# Side-chain requirements of a nanobody directed at an AraC/XylS-type protein

A surface that mixes charged and hydrophobic groups poses a chemical problem: a binder must cover the nonpolar parts while compensating each buried charge for the water it loses. The HTH araC/xylS-type domain-containing protein from Opitutae bacterium presents such a site, built largely of helices. The binder examined here is a 121-residue nanobody.

Target sequence: MVGIIGTVRPYGDGELKWERDDEIGRAVSFIRKNFRKELAIADLIKVSRLNHRKLHRGFVELFGVAPMQFITRTRIEAACDDLLTTSKKLSDIAKENGFYDQSSFTQHFRRQMGITPLKYRKQKGFNYLNYFI

Starting nanobody sequence: QVQLQESGGGLVQAGGSLRLSCAASRSTKFLWRMNWYRQPPGMQRELVATINFLGSTNYADSVKGRFTISRDRARNTVYLQMNSLKPEDTGVYYCNAELLPPGGSGLQDYWGQGTQVTVSS

Folding the sequences together gives this model.
């Protein structure tokens, strides 16, 4: 089936179950389990059993981004979940999602998303919309 | 440009169910997050449910256990299954798509026109 790389289905309270059982699926699963820690391309090569070129091409074809970009986007997305659903401080969100500090987190977030983490929370989050009525 | 079309709203008795659909006019390959918002009568719009590009879901406390968001990538459609509906669920429901293309200018934000849900006693 062209254009469908994997079926994402809800599993439990917000847990992703990846249905893809191939080399790229293994890399994605590894990223999801480990993105809060330091990750290197070598780790993805090992778990996927792909060389660097095939790994890169697979990620670009499936997700439109290189593997390291995918890791950063995964970290930003986990941070978005925290921004939307909690009142955690930005410094705590940064550390908990694999960023060195709040400054680095804000810089990466702004670069990727085009807006600051605080603005994203204020405009889209459960907590802020209800409090500003 | 992506256009979103909601459907599936209507009038339903308390305790009933509805399934809302949000169909995108184009492929959402770089979909970052899909959101459902609702605007109750005389109130501000509130986030109801969200699903991110990895499929992780989150819900407002008021709908947890009753509503389920899901995505069909092949059909470019996101669903909101609403069970055990209450009069308090009455409002206009809006679909919101966030796209994050690589090399782009950041988050792209698209809204549907909304669909009315009315839950009577």
């Amino acid at each position: 089936m062209v254009g469908i790389i994997g079926t994402v289905r809800p599993y439990g309270d917000g847990e992703l179950k990846w249905e893809r059982d191939d080399e790229i699926g293994r890399a994605v699963s590894f990223i999801r389990k480990n993105f809060r820690k330091e990750l290197a391309i070598a780790d993805l090569i090992k778990v996927s059993r792909l060389n660097h070129r095939k790994l890169h091409r697979g990620f670009v074809e499936l997700f439109g981004v290189a593997p390291m970009q995918f890791i950063t986007r995964t970290r930003i997305e986990a941070a978005c979940d925290d921004l939307l659903t909690t009142s955690k401080k930005l410094s705590d969100i940064a550390k908990e999602n694999g960023f060195y500090d709040q400054s680095s987190f804000t810089q990466h977030f702004r670069r990727q998303m085009g807006i600051t983490p605080l603005k994203y929370r204020k405009q889209k989050g459960f907590n802020y919309l209800n409090y500003f009525i | 440009q992506v256009q979103l079309q909601e459907s599936g709203g209507g009038l339903v008795q308390a305790g009933g169910s509805l399934r809302l659909s949000c169909a995108a006019s184009r492929s959402t390959k770089f979909l970052w997050r899909m959101n459902w918002y609702r605007q109750p009568p005389g109130m501000q719009r509130e986030l109801v449910a969200t699903i991110n590009f990895l499929g992780s879901t989150n819900y407002a406390d008021s709908v947890k256990g009753r509503f389920t968001i899901s995505r069909d990538r092949a059909r470019n459609t996101v669903y909101l299954q609403m069970n055990s509906l209450k009069p308090e669920d009455t409002g206009v429901y809006y679909c919101n798509a966030e796209l994050l293309p690589p090399g782009g200018s950041g988050l792209q934000d698209y809204w549907g026109q909304g669909t009315q849900v009315t839950v009577s006693s």

All structures and binding outcomes below are computational predictions rather than measurements. Numbering is sequential along each chain and follows no antibody scheme. Mutated residues belong to the binder and their contact partners to the target. Each trial is compared with the parent sequence, the best design up to that point.

## Arg33 to Tyr

Arg33, in the CDR1 loop, forms salt bridges with Glu77 and Asp81, lies against Leu84 and hydrogen-bonds to Tyr120. With tyrosine installed, the nanobody is predicted to be a far inferior binder. No reliable binding mode emerges, plausibly because a neutral ring cannot balance the neighbouring carboxylates.

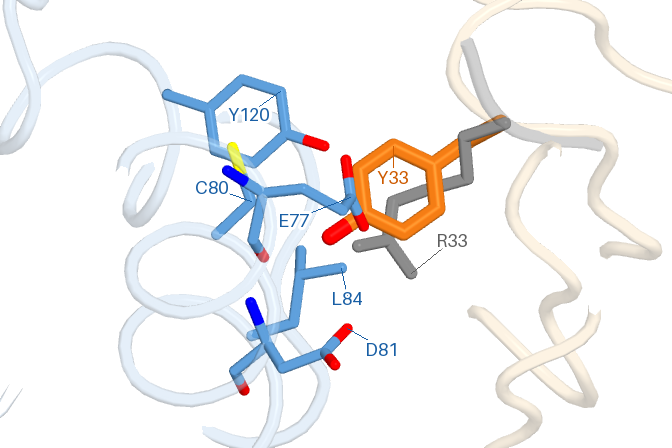
Arg33 to Tyr, overlaid on the parent pose near Glu77, Asp81 and Tyr120, with the old side chain gray, the new one orange and target residues blue. The close-ups each come from a single predicted structure, whose polar contacts are dashed; the text follows the consensus of the predictions, so the two can differ.

## Trp32 to Lys and Leu107 to Trp

Trp32 in CDR1 contacts Arg73, Ile76, Glu77, Cys80 and Met113, while Leu107 in CDR3 rests on Met113 and Tyr120. Predicted affinity following these mutations decreases sharply, and the binder cannot be placed with confidence. Burying a lysine may be costly, or the new tryptophan may crowd its site; the effects are not separated.

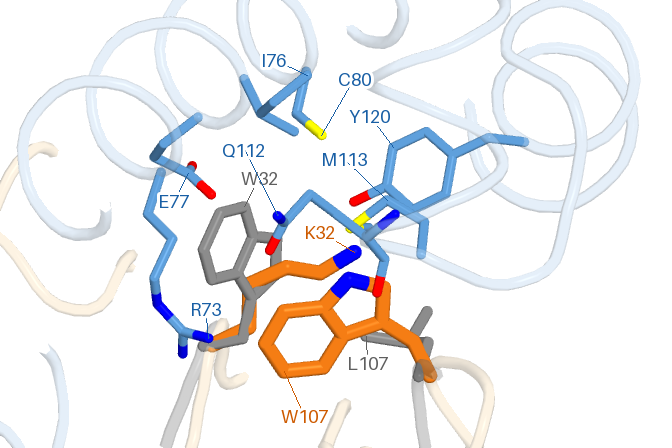
Trp32 to Lys and Leu107 to Trp, overlaid on the parent pose near Ile76, Met113 and Tyr120.

## Asn96 to Asp and Gly106 to Met

In CDR3, Asn96 hydrogen-bonds to Lys124, and Gly106 grazes Gln112, Met113 and Gly114. Modelled binding after both mutations is worse than that of the parent sequence. In a shifted pose, Asp96 forms a salt bridge with Lys124 and Met106 meets Gly114. These apparently favorable contacts do not explain the decline.

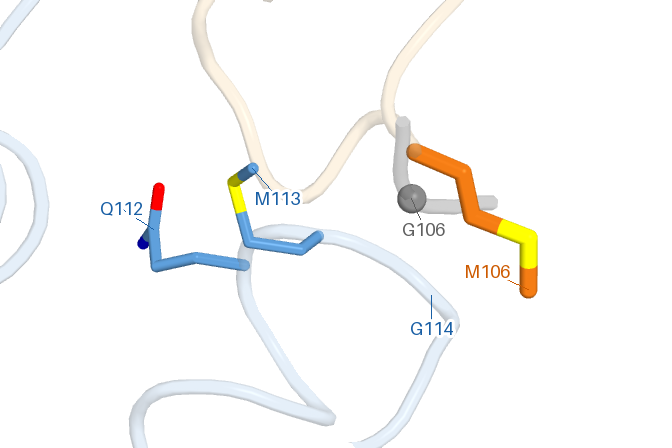
Gly106 to Met beside Gln112, Met113 and Gly114.

## Arg33 to Asp and Leu100 to Ile

Arg33 pairs with Glu77 and Asp81, while Leu100 in CDR3 contacts Arg73 and Met113 and hydrogen-bonds to the former through its backbone. The mutations appear to hurt predicted binding severely, leaving no dependable pose. Repulsion between Asp33 and the target's acids is a likely cause, although the branching of isoleucine may contribute.

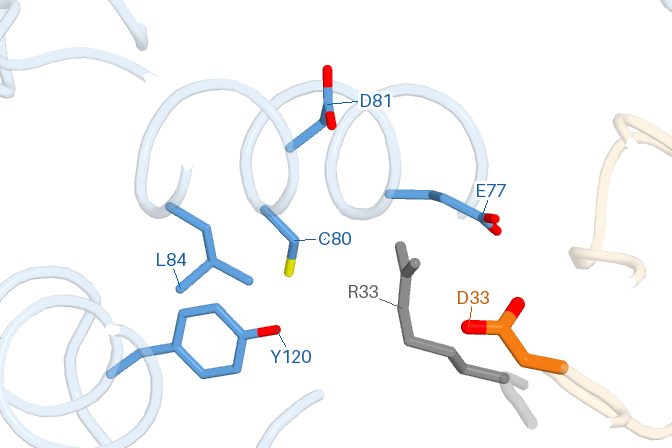
Arg33 to Asp with Glu77, Asp81 and Leu84.

## Leu100 to Asp and Pro102 to Leu

Leu100 lies against Arg73 and Met113, and nearby Pro102 against Gly64. With both replaced, the design is expected to be a much poorer binder, and its position is unresolved. Aspartate may forfeit nonpolar packing, while removing proline may loosen CDR3.

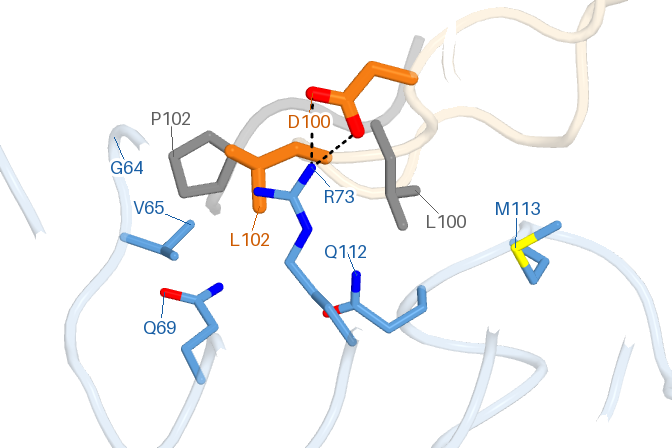
Leu100 to Asp and Pro102 to Leu near Gly64, Arg73 and Met113.

## Ser56 to Ile

Ser56 in CDR2 makes only marginal contact with Asp81. Computed affinity following the mutation is maintained, and the parent sequence is kept. The binder adopts a different pose, in which Ile56 merely brushes Thr7 and Val8, suggesting that neither side chain contributes much.

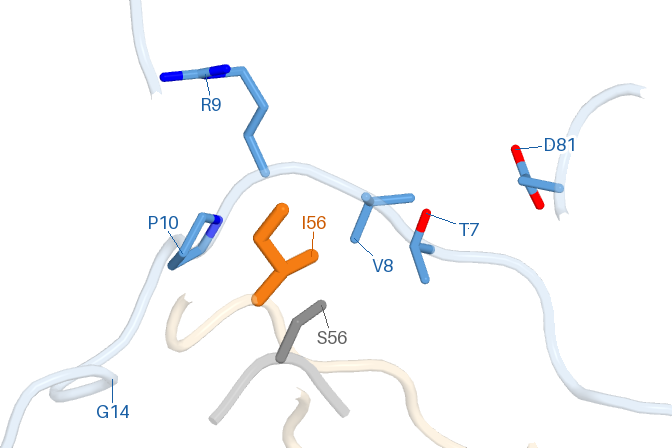
Ser56 to Ile with Thr7, Val8 and Asp81.

## Arg33 to Trp and Gly106 to Gln

Arg33 engages Glu77 and Asp81, whereas Gly106 sits at the fringe of the interface near Met113. Predicted binding after these mutations is far worse than that of the parent sequence, and no credible complex is obtained. Loss of the positive charge is again a reasonable explanation, though Gln106 may share responsibility.

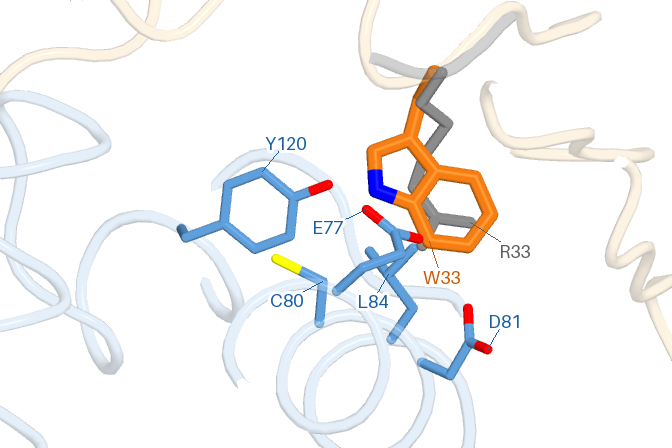
Arg33 to Trp, overlaid on the parent pose near Glu77, Asp81 and Tyr120.

## Thr50 to Arg and Gly55 to His

In CDR2, Thr50 scarcely reaches Leu84, and Gly55 skims Val8 and Leu16. The pair appears to help modelled binding, and both mutations enter the parent sequence.

His55 now lies against Trp18 and Glu19, whereas Arg50 has no consistent partner. As the pose shifts, binder Lys29 reaches Gly64 and binder Phe53 reaches Thr74, while binder Trp32 loses a hydrogen bond to Glu77. Added coverage of the target loop may underlie the gain, but neither mutation is tested alone.

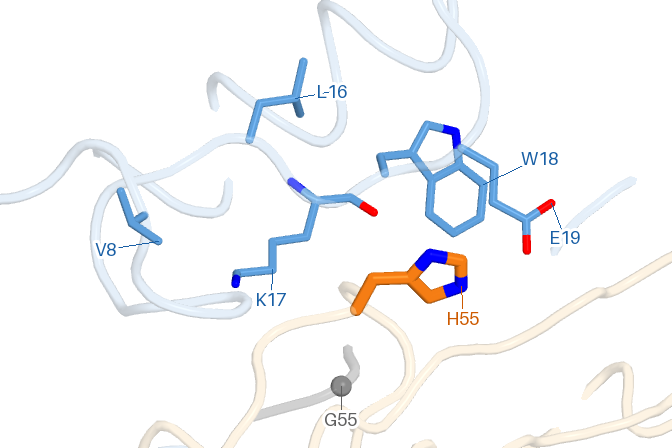
Gly55 to His beside Leu16, Trp18 and Glu19.

## Trp32 to Phe

Trp32 now contacts Arg73, Ile76, Glu77 and Met113. With phenylalanine installed, the nanobody is predicted to be a superior binder, and the mutation is carried forward.

Phe32 sits against Ile76, Glu77, Cys80 and Met113, and a shift in pose brings binder Lys29 onto Leu62 and binder Phe30 onto Phe63. Because the indole's hydrogen bond is already absent in the parent, a smaller ring probably sacrifices little and may let CDR1 settle more closely.

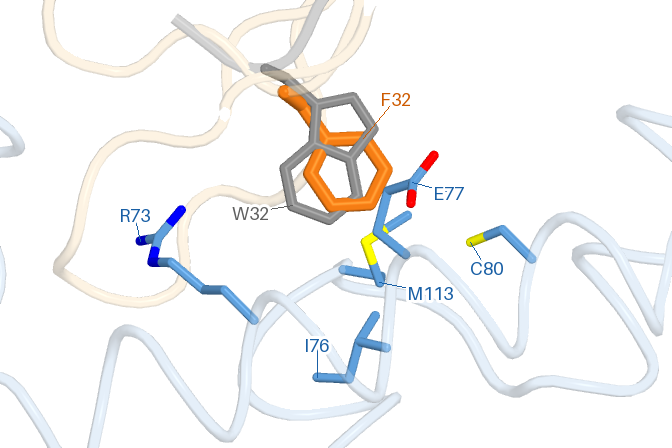
Trp32 to Phe among Arg73, Ile76, Glu77, Cys80 and Met113.

## Phe53 to Asp

Phe53 in CDR2 covers Phe70, Arg73, Thr74 and Glu77. Predicted affinity following the change is essentially maintained, and the parent sequence retains phenylalanine. In a shifted pose, Asp53 forms a salt bridge with target Arg73, contacts Phe63 and Phe70, and hydrogen-bonds through its backbone to Trp18. These polar interactions may compensate for the missing ring.

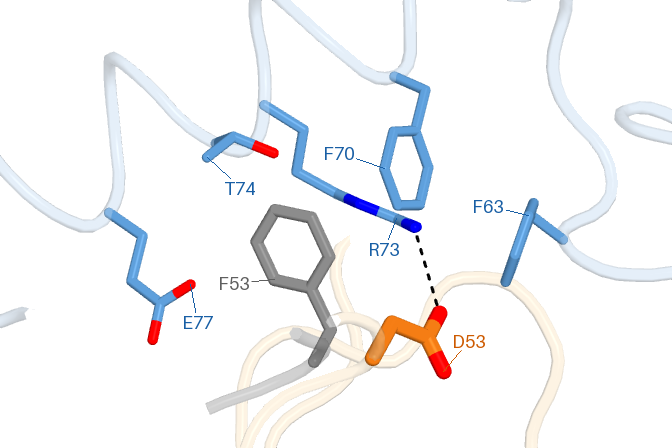
Phe53 to Asp near Phe63, Phe70 and Arg73.

## Phe32 to Trp and Arg33 to Tyr

Phe32 occupies the patch around Ile76, and Arg33 bridges Glu77 and Asp81 while now hydrogen-bonding to Tyr128. Computed binding after both mutations is far worse than that of the parent sequence.

Trp32 resumes its earlier packing, and Tyr33 hydrogen-bonds to Glu77 but cannot form salt bridges. Earlier single mutations favor both phenylalanine at 32 and arginine at 33, so each change probably contributes.

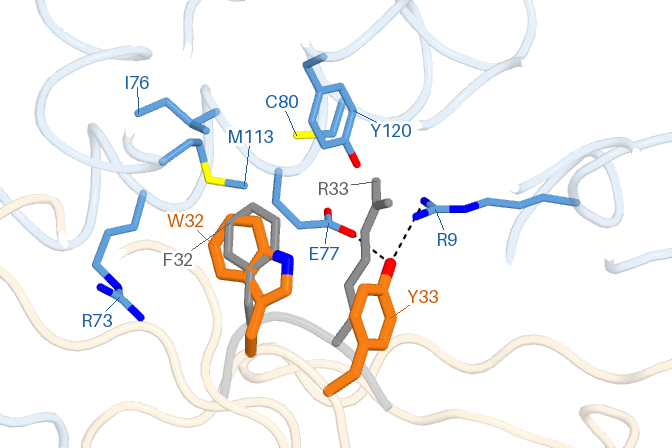
Phe32 to Trp and Arg33 to Tyr with Ile76, Glu77 and Met113.

## Arg50 to Lys and Leu100 to Asp

In the current parent, Arg50 forms a salt bridge with Asp81 and a hydrogen bond to Tyr128, while Leu100 contacts Arg73, Gln112 and Met113. These mutations appear to damage predicted binding greatly, and no trustworthy pose results. Asp100 has accompanied a large loss before, which casts suspicion on it, although lysine may also fail to reproduce arginine's hydrogen-bonding geometry.

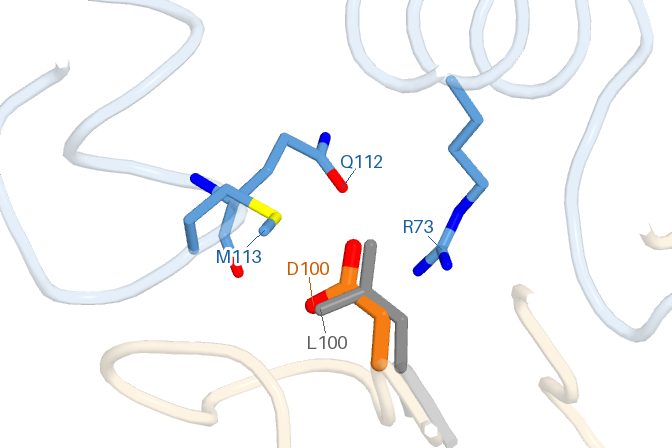
Leu100 to Asp, overlaid on the parent pose near Arg73, Gln112 and Met113.

## Phe53 to His

Phe53 rests on Phe70, Arg73, Thr74 and Glu77. With histidine in its place, the design is expected to be a far inferior binder.

His53 keeps most of this packing and hydrogen-bonds to Thr74, but loses target Arg73 as the pose shifts. Phenylalanine and aspartate both engage that arginine, which may explain why they fare better, though the contacts hardly account for so large a loss.

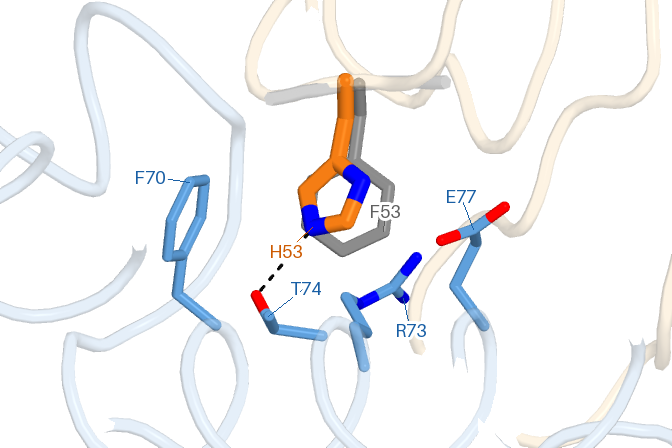
Phe53 to His beside Phe70, Arg73, Thr74 and Glu77.

## Arg50 to Thr and Leu99 to Tyr

Arg50 engages Asp81 and Tyr128, whereas Leu99 in CDR3 has no persistent target contact. Modelled affinity following these mutations decreases. In a different pose, Thr50 only grazes Leu84 and Thr85, and Tyr99 finds no stable partner. The lost salt bridge is a plausible cause, but Tyr99 could also alter the loop's shape.

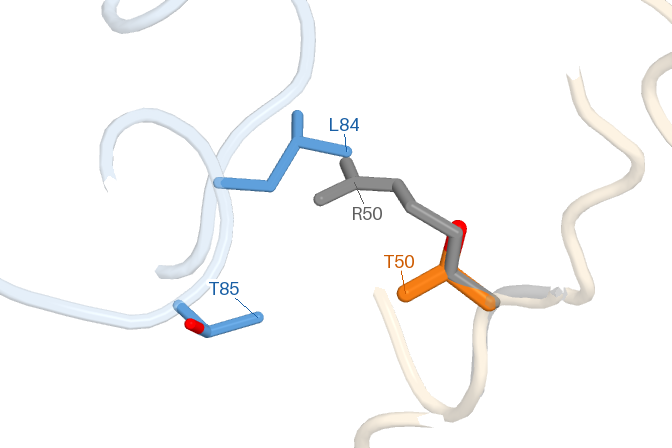
Arg50 to Thr near Leu84 and Thr85, with the parent binder overlaid on the new pose.

## Phe30 to Ile and Asn52 to Arg

Phe30 in CDR1 lies against Phe63 and Gly64, and Asn52 in CDR2 hydrogen-bonds to Glu77. Predicted binding after both mutations is far worse than that of the parent sequence, with no well-defined complex. Arginine may be too large for this position despite its complementary charge, or the lost aromatic packing may matter.

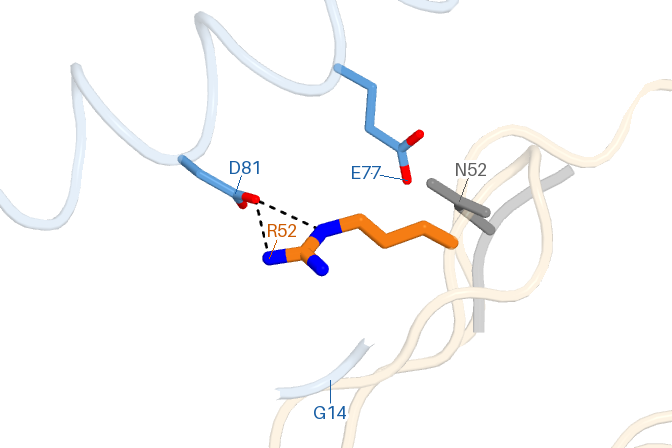
Asn52 to Arg with Gly14, Glu77 and Asp81.

## The resulting design and the preferences of the site

The best design combines Trp32 to Phe, Thr50 to Arg and Gly55 to His. It is predicted to bind far better than the starting nanobody, and its interface is modelled with confidence.

Final sequence: QVQLQESGGGLVQAGGSLRLSCAASRSTKFLFRMNWYRQPPGMQRELVARINFLHSTNYADSVKGRFTISRDRARNTVYLQMNSLKPEDTGVYYCNAELLPPGGSGLQDYWGQGTQVTVSS

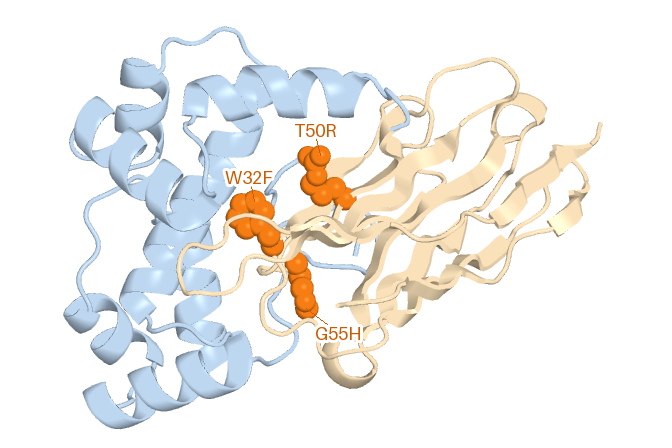
The final complex, with the target pale blue, the binder pale orange and side chains that differ from the start as orange spheres.

The predictions favor positive charge opposite target Glu77 and Asp81. Binder Arg33 is central, since every variant lacking it fares far worse, and Arg50 and the compact Asn52 appear to support it. Beside this polar cluster, the target patch of Ile76, Cys80 and Met113 prefers phenylalanine to tryptophan at binder position 32. Position 53 accepts phenylalanine or aspartate, both of which engage target Arg73. The models also favor retaining the rings of binder Phe30 and His55 and the aliphatic Leu100, although that evidence comes from paired mutations.

The predictions argue against aromatic or acidic residues at position 33 and histidine at 53 and, less certainly, against lysine at 32, arginine at 52 and aspartate at 100. A new salt bridge or hydrogen bond does not by itself ensure better predicted binding, so added polar contacts are best sought where they leave the existing charge pairing and packing intact.